# Substitutions in a minibinder against an Oscillospiraceae transcriptional repressor

The target was a transcriptional repressor from an Oscillospiraceae bacterium.

Target sequence, possibly a single domain: MPVYMTKQRRLLMDFFEDHPDRLFSAVEIAENLSRANISISAVYRNLNAFLEKGLIDCVTKDGVREKYYRFLLSEECRSSIHLTCTCCNRSFHLDADKTDSIVRGALKNSGFSIDTSKSVLYGRCEKCK

Starting binder sequence: SEEEANQAILALWKWFLEELKENFKELKGDKEGLRELAEEYKELYKRVKRIKKKRPGMKEAAQEYLKEIKRGLKEVEKNA

The predicted pose of the binder on its target:
């Protein structure tokens, strides 16, 4: 692998380390790395490498084409419903018990099967409420 | 959680350090490429050192990585 690609991956790694709890689009990531002259296409290429290694995750919202990327914290985190603060953009996940309660309730009461790995709830975190 | 973020950061460090070591193997004989690789090792060292201070739960793991990064850097510089 060329050293310039190694540098690009280091910069992306540093970015995710600084924002371990947050969702970002590729455009937002590219903006944060703009001083390093990394093109948007290079950002997508390196994000795909991180996805393939299971180091980050990708989510989409209904009716929105743009994909958002987040630091993949654990297997339990991957299977949990995520909470995103609309004020500070920090991301959290429900523990297994609370996720299970929501999933069972939706199925039992409405016949709806929630895809937890693709589900995000929006609200205000404790610091921002 | 803080611990989950710490584990994810460790996974990134492990992966990236493996990439640096593979680059070293590929760049033997390329003195300019080795100088560029040495800069990447130095930048990783600075980053791990900052995270060590920022995240107390990562202190021991960061110390082990700093030792390994420094050893790798010395090998790269020896060949550059």
């Amino acid at each position: 692998m060329p050293v310039y690609m190694t540098k690009q991956r280091r910069l992306l790694m540093d970015f995710f380390e600084d924002h371990p709890d947050r969702l970002f689009s590729a455009v937002e990531i590219a903006e944060n790395l703009s001083r390093a002259n990394i093109s948007i296409s290079a950002v997508y290429r390196n994000l795909n490498a991180f996805l393939e290694k299971g180091l980050i995750d990708c989510v989409t919202k209904d009716g929105v084409r743009e994909k958002y990327y987040r630091f993949l914290l654990s297997e339990e985190c991957r299977s949990s419903i995520h909470l995103t603060c609309t004020c500070c953009n920090r991301s959290f996940h429900l523990d297994a018990d609370k996720t299970d309660s929501i999933v069972r309730g939706a199925l039992k009461n409405s016949g709806f099967s929630i895809d937890t790995s693709k589900s995000v709830l929006y609200g205000r975190c404790e610091k921002c409420k | 959680s803080e611990e989950e973020a710490n584990q994810a950061i460790l996974a990134l460090w492990k992966w990236f350090l493996e990439e640096l070591k593979e680059n070293f193997k590929e760049l033997k004989g390329d003195k300019e490429g080795l100088r560029e690789l040495a800069e990447e090792y130095k930048e990783l060292y600075k980053r791990v050192k900052r995270i060590k201070k920022k995240r107390p739960g990562m202190k021991e793991a960061a110390q082990e990585y700093l030792k390994e990064i420094k050893r790798g850097l010395k090998e790269v510089e020896k060949n550059a």

Nothing here rests on an affinity measurement, and the structures and outcomes are all predictions.

Trial 1. Glu40Pro replaced a glutamate in the binder's second helix that lay against target Lys7 and Arg10 and formed a salt bridge with the arginine. The predicted effect was strongly negative, and the starting design remained the parent. The variant could not be placed reliably on the target. Proline both removes the charge and tends to disrupt a helix, so either could have been responsible.

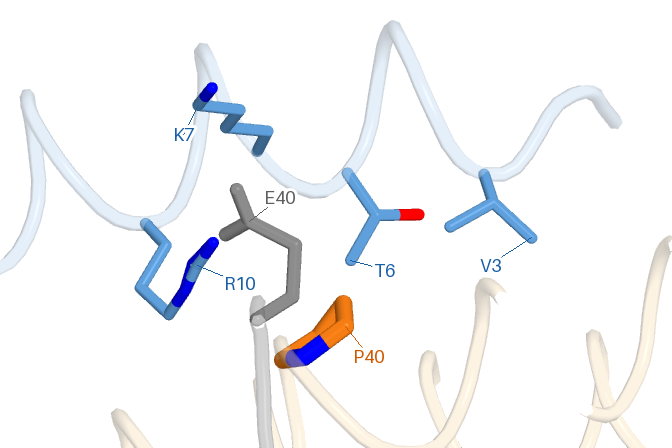
Glu40Pro near target Val3, Thr6, Lys7 and Arg10, with the old side chain in gray, the new one in orange and target residues in blue. Each close-up shows one of several predicted models, with close polar atoms joined by dashes; the discussion ignores those that don't recur across predictions.

Trial 2. Glu40Ala cut the same side chain back to a methyl group, removing the atoms that had reached target Lys7 and Arg10. The calculation heavily disfavored it, and the parent stood. Again no dependable complex emerged. Alanine is comfortable in a helix, which suggests that losing the glutamate was enough, even without strain on the backbone.

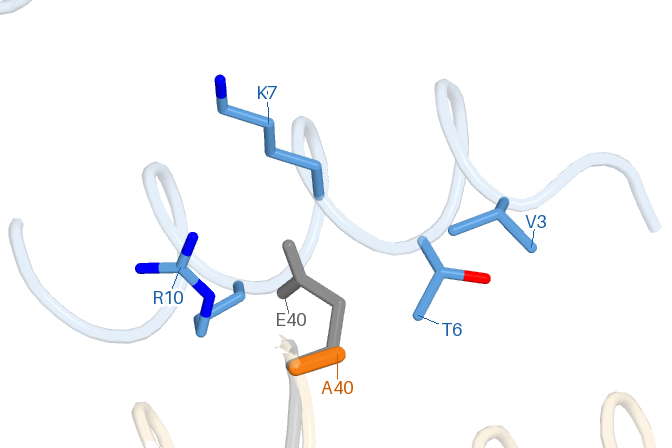
Glu40Ala, overlaid on the parent's pose, with target Val3, Thr6, Lys7 and Arg10.

Trial 3. Glu40Gln put a neutral amide of nearly the same shape in place of the carboxylate paired with target Arg10. By the model, this variant was far less likely to bind, and it was dropped. Its position on the target was uncertain. All three substitutions at this site removed the negative charge, so the simplest reading is that the basic patch of target Lys7 and Arg10 needed an acidic partner.

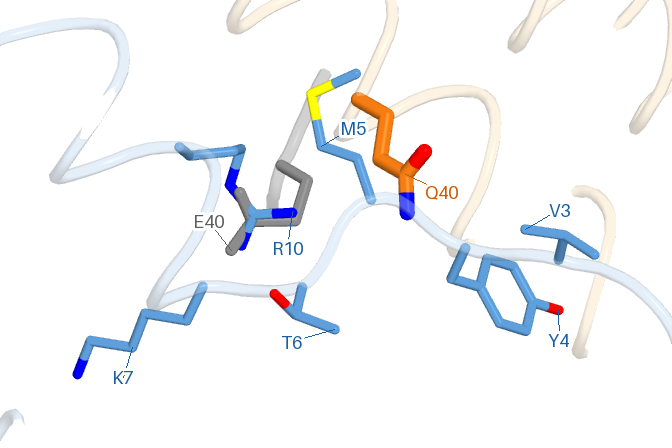
Glu40Gln beside the target stretch from Val3 to Lys7, along with Arg10.

Trial 4. Leu12Glu introduced an acid into the binder's first helix, where leucine had rested on target Met13 and Leu55. The substitution was disfavored by the calculation and was not kept. There was no trustworthy arrangement from which to read new contacts. Burying a carboxylate against two nonpolar side chains would probably strip it of water without offering a compensating charge.

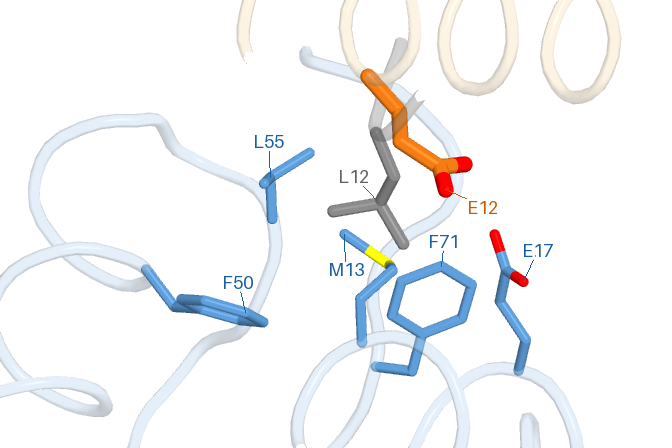
Leu12Glu among target Met13, Glu17, Phe50, Leu55 and Phe71.

Trial 5. Trp13Ala removed a large aromatic side chain from the first helix, one that had no consistent contact with the target. The predicted effect was about neutral, and the parent kept its tryptophan. Alanine made no lasting contact either, so this position apparently contributed little to the interface.

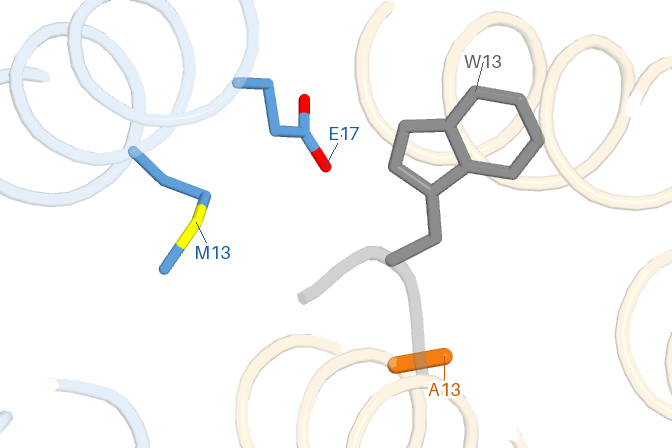
Trp13Ala, shown with target Met13 and Glu17.

Trial 6. Trp15Phe reduced the size of a first-helix ring that nestled among target Arg9, Phe50, Lys53 and Leu55. The calculation favored the variant, which became the parent. Phenylalanine kept the same partners, while binder Phe16 gained contact with target Phe50 and binder Glu19 formed a hydrogen bond to target Thr6. The smaller ring may have let the helix settle more snugly while still covering the nonpolar surface.

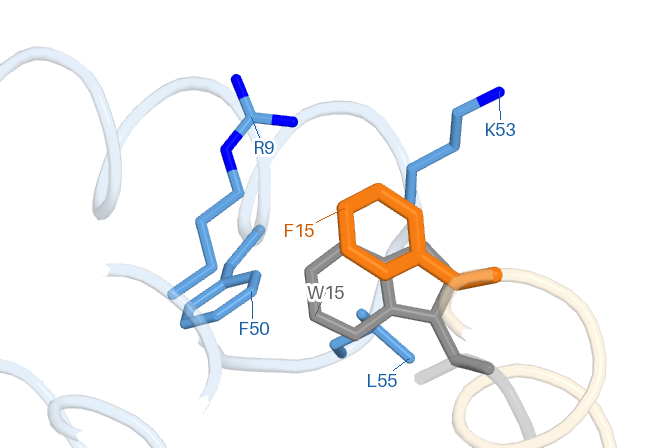
Trp15Phe with target Arg9, Phe50, Lys53 and Leu55.

Trial 7. Ala11Leu enlarged a first-helix residue that had only grazed target Leu55. The model rated the result much less likely to bind than the Phe15 parent, so alanine stayed. Leucine did pack against target Leu55, and that contact does not explain the loss. One possibility is that the added bulk disturbed the seating of neighboring binder Leu12 and Phe15, which used the same target residue.

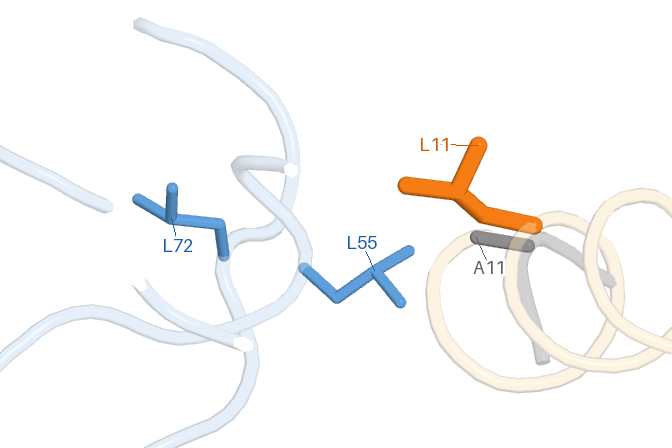
Ala11Leu with target Leu55 and Leu72, the parent binder overlaid on the variant's pose.

Trial 8. Arg47Leu exchanged a second-helix arginine, salt-bridged to target Asp14 and Glu17, for a shorter nonpolar residue. This had a large negative predicted effect and was discarded. No well-defined binding mode was found. Leucine cannot pair with either carboxylate, so the binder probably lost an electrostatic anchor on this acidic part of the target helix.

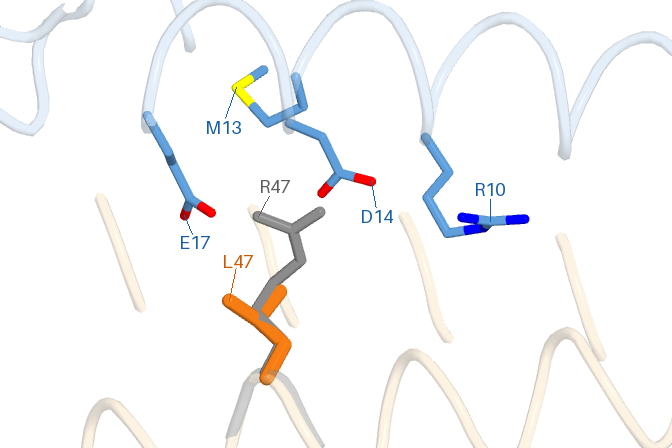
Arg47Leu, superposed on the parent's pose, with target Arg10, Met13, Asp14 and Glu17.

Trial 9. Phe16Asp placed a small acid in the first helix where a phenyl ring had lain against target Arg9, Arg10 and Phe50. It was strongly disfavored by the calculation, leaving the parent unchanged. The model could not settle on a placement for it. Two nearby arginines might seem to invite an aspartate, but arginine also offers a hydrocarbon stem and a flat face for packing, and those surfaces were probably better served by a ring.

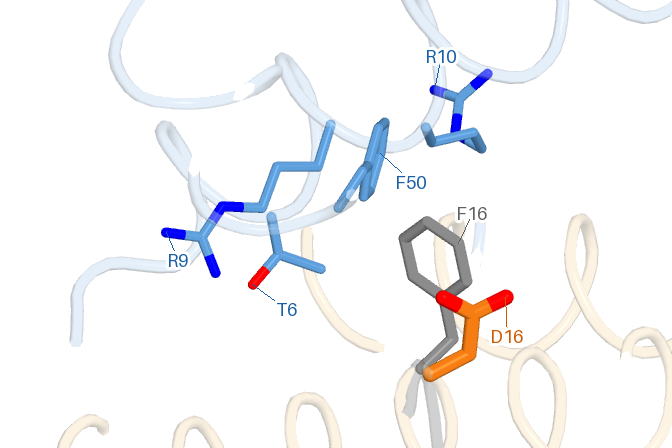
Phe16Asp, laid onto the parent's pose, with target Thr6, Arg9, Arg10 and Phe50.

Trial 10. Glu43Val changed a second-helix glutamate that leaned on target Arg10. Binding became far less likely, by the model, and the glutamate was retained. The predicted complex was too uncertain to interpret. Valine removes a negative charge beside the arginine, and its branched side chain is also less suited to a helix. The trial did not separate these possible costs.

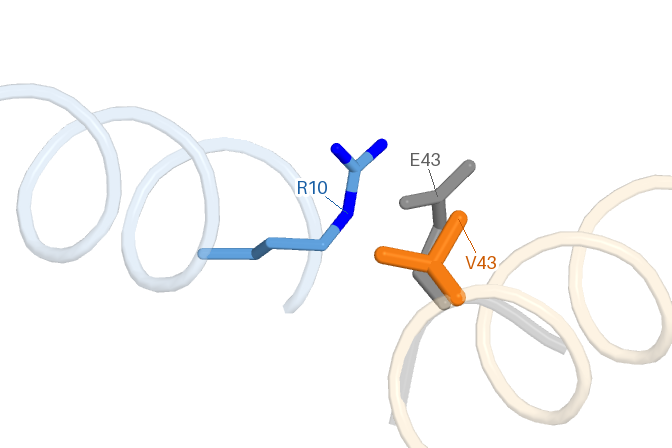
Glu43Val, overlaid on the parent's pose, next to target Arg10.

Trial 11. Ile51Tyr put a longer, hydroxyl-bearing side chain at a second-helix position that had no persistent target contact. The predicted effect was positive, and Tyr51 joined Phe15 in the parent. The tyrosine lay against target Glu17 and hydrogen-bonded to it, while binder Glu19 gained packing against target Arg9. Its extra reach likely extended the interface one helical turn beyond binder Arg47, with the hydroxyl providing a suitable donor for the acidic residue.

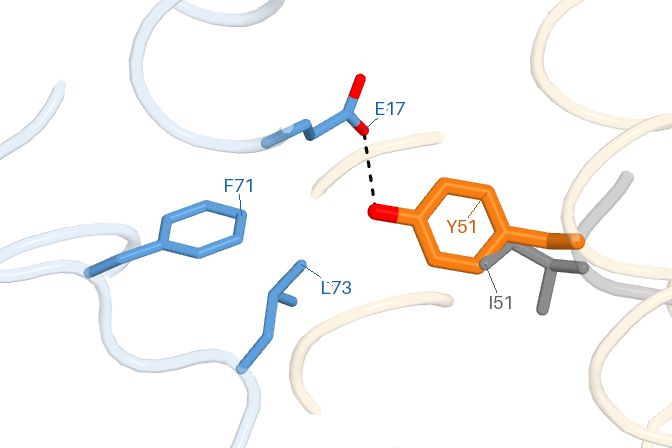
Ile51Tyr with target Glu17, Phe71 and Leu73.

Trial 12. Leu12Met swapped the first-helix leucine, originally in contact with target Met13 and Leu55, for an unbranched nonpolar residue. By the model, this design was more likely to bind, and it became the parent. Binder Met12 touched target Met13 but not Leu55, so the contacts alone do not account for the gain. Taken with the glutamate result, this suggests a hydrophobic site into which a flexible side chain fitted more easily.

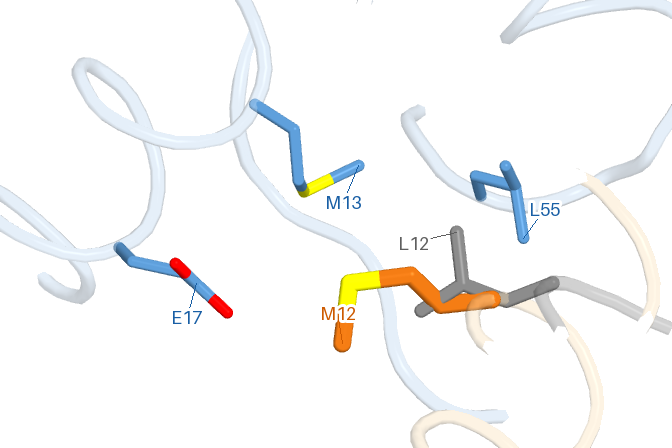
Leu12Met alongside target Met13, Glu17 and Leu55.

Trial 13. Ala8Ile added bulk early in the first helix, where alanine had sat against target Leu73. The calculation showed essentially no preference, and the substitution was not carried forward. Isoleucine reached both Leu72 and Leu73 in the target loop. There seemed to be room for it, but the wider nonpolar contact brought no evident benefit.

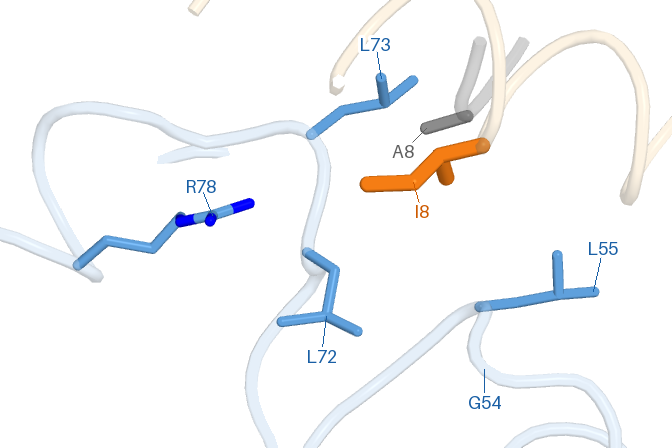
Ala8Ile near target Gly54, Leu55, Leu72, Leu73 and Arg78.

Trial 14. Ala5Pro altered the loop leading into the first helix, at a residue that just brushed target Leu73. This substitution was favored by the calculation and entered the parent. Proline itself made no stable target contact. Elsewhere, binder Asn6 gained a hydrogen bond to the backbone of target Leu73, binder Ala8 met target Phe71, and binder Glu43 formed a salt bridge with target Arg10. The benefit was presumably indirect, perhaps because proline restricted the loop and helped position the start of the helix.

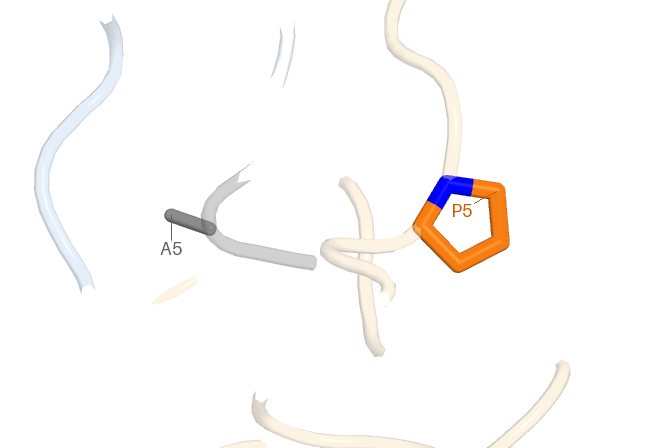
Ala5Pro, with the parent binder overlaid on the variant's pose and no target residue near enough to be drawn.

Trial 15. Glu26Asp shortened a first-helix side chain that was hydrogen-bonded to the backbone of target Met1. The predicted likelihood of binding hardly moved, and the parent was kept. Aspartate lost the hydrogen bond and only skimmed target Met1. That bond, made to a probably mobile chain end, appeared to be worth little.

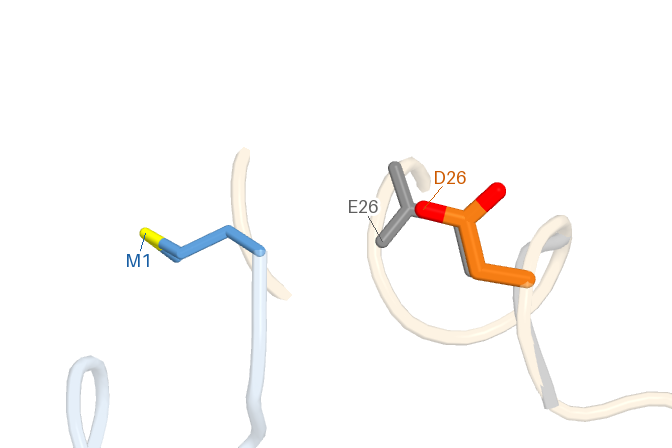
Glu26Asp beside target Met1.

Trial 16. Arg55Tyr placed an aromatic ring in the loop after the second helix, where arginine had rested against target Leu73. The variant was about as likely to bind as the parent, by the model, and arginine stayed. Tyrosine made only glancing contact with that leucine, suggesting that close packing from this loop position was not essential.

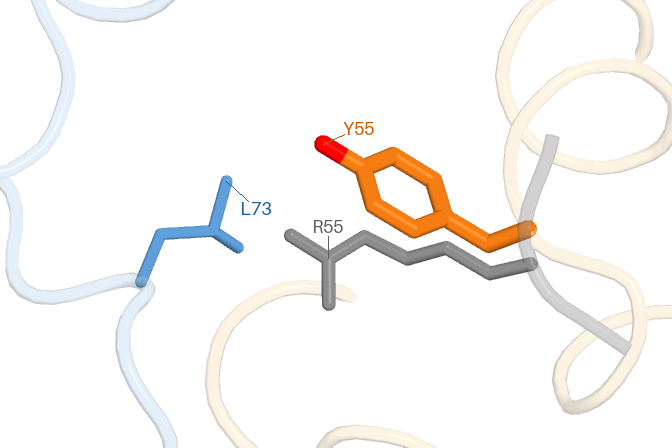
Arg55Tyr with target Leu73.

The best design was the one from trial 14, carrying Ala5Pro/Leu12Met/Trp15Phe/Ile51Tyr. The calculation favored it by a wide margin over the starting design, and its interface was predicted with confidence.

Final binder sequence: SEEEPNQAILAMWKFFLEELKENFKELKGDKEGLRELAEEYKELYKRVKRYKKKRPGMKEAAQEYLKEIKRGLKEVEKNA

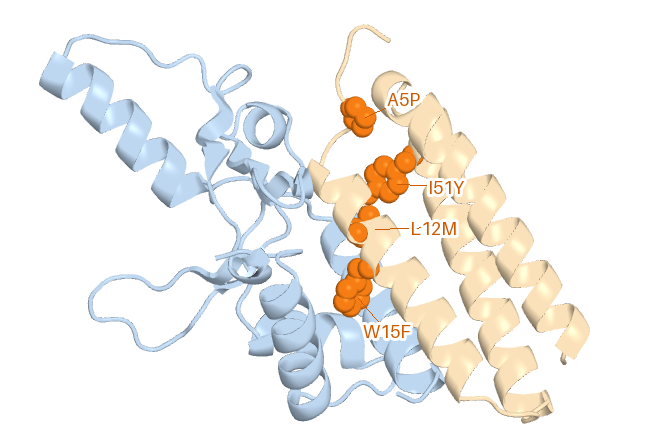
The whole final complex, with the target in pale blue, the binder in pale orange and the side chains that differ from the start as orange spheres.

Against this target, the predictions favored a binder with a nonpolar patch on its first helix and matched charges on its second. In the patch, binder Met12 met target Met13, while binder Phe15 and Phe16 together covered target Arg9, Arg10, Met13, Phe50, Lys53 and Leu55. Methionine was preferred to leucine at position 12, and phenylalanine to tryptophan at 15. Further along, binder Glu19 paired with target Arg9 and joined binder Asn23 in hydrogen bonding to target Thr6, although neither position was varied.

On the second helix, the predictions favored glutamates at 40 and 43 facing target Arg10, arginine at 47 facing target Asp14 and Glu17, and tyrosine at 51 reaching the same Glu17. Proline was favored at position 5, in the loop ahead of the first helix. Binder positions 8, 13, 26 and 55 each tolerated the one alternative tried. The changes to avoid, by the model, were acids at binder positions 12 and 16, leucine in place of the small Ala11, and uncharged replacements at 40, 43 and 47, even one as conservative as Glu40Gln.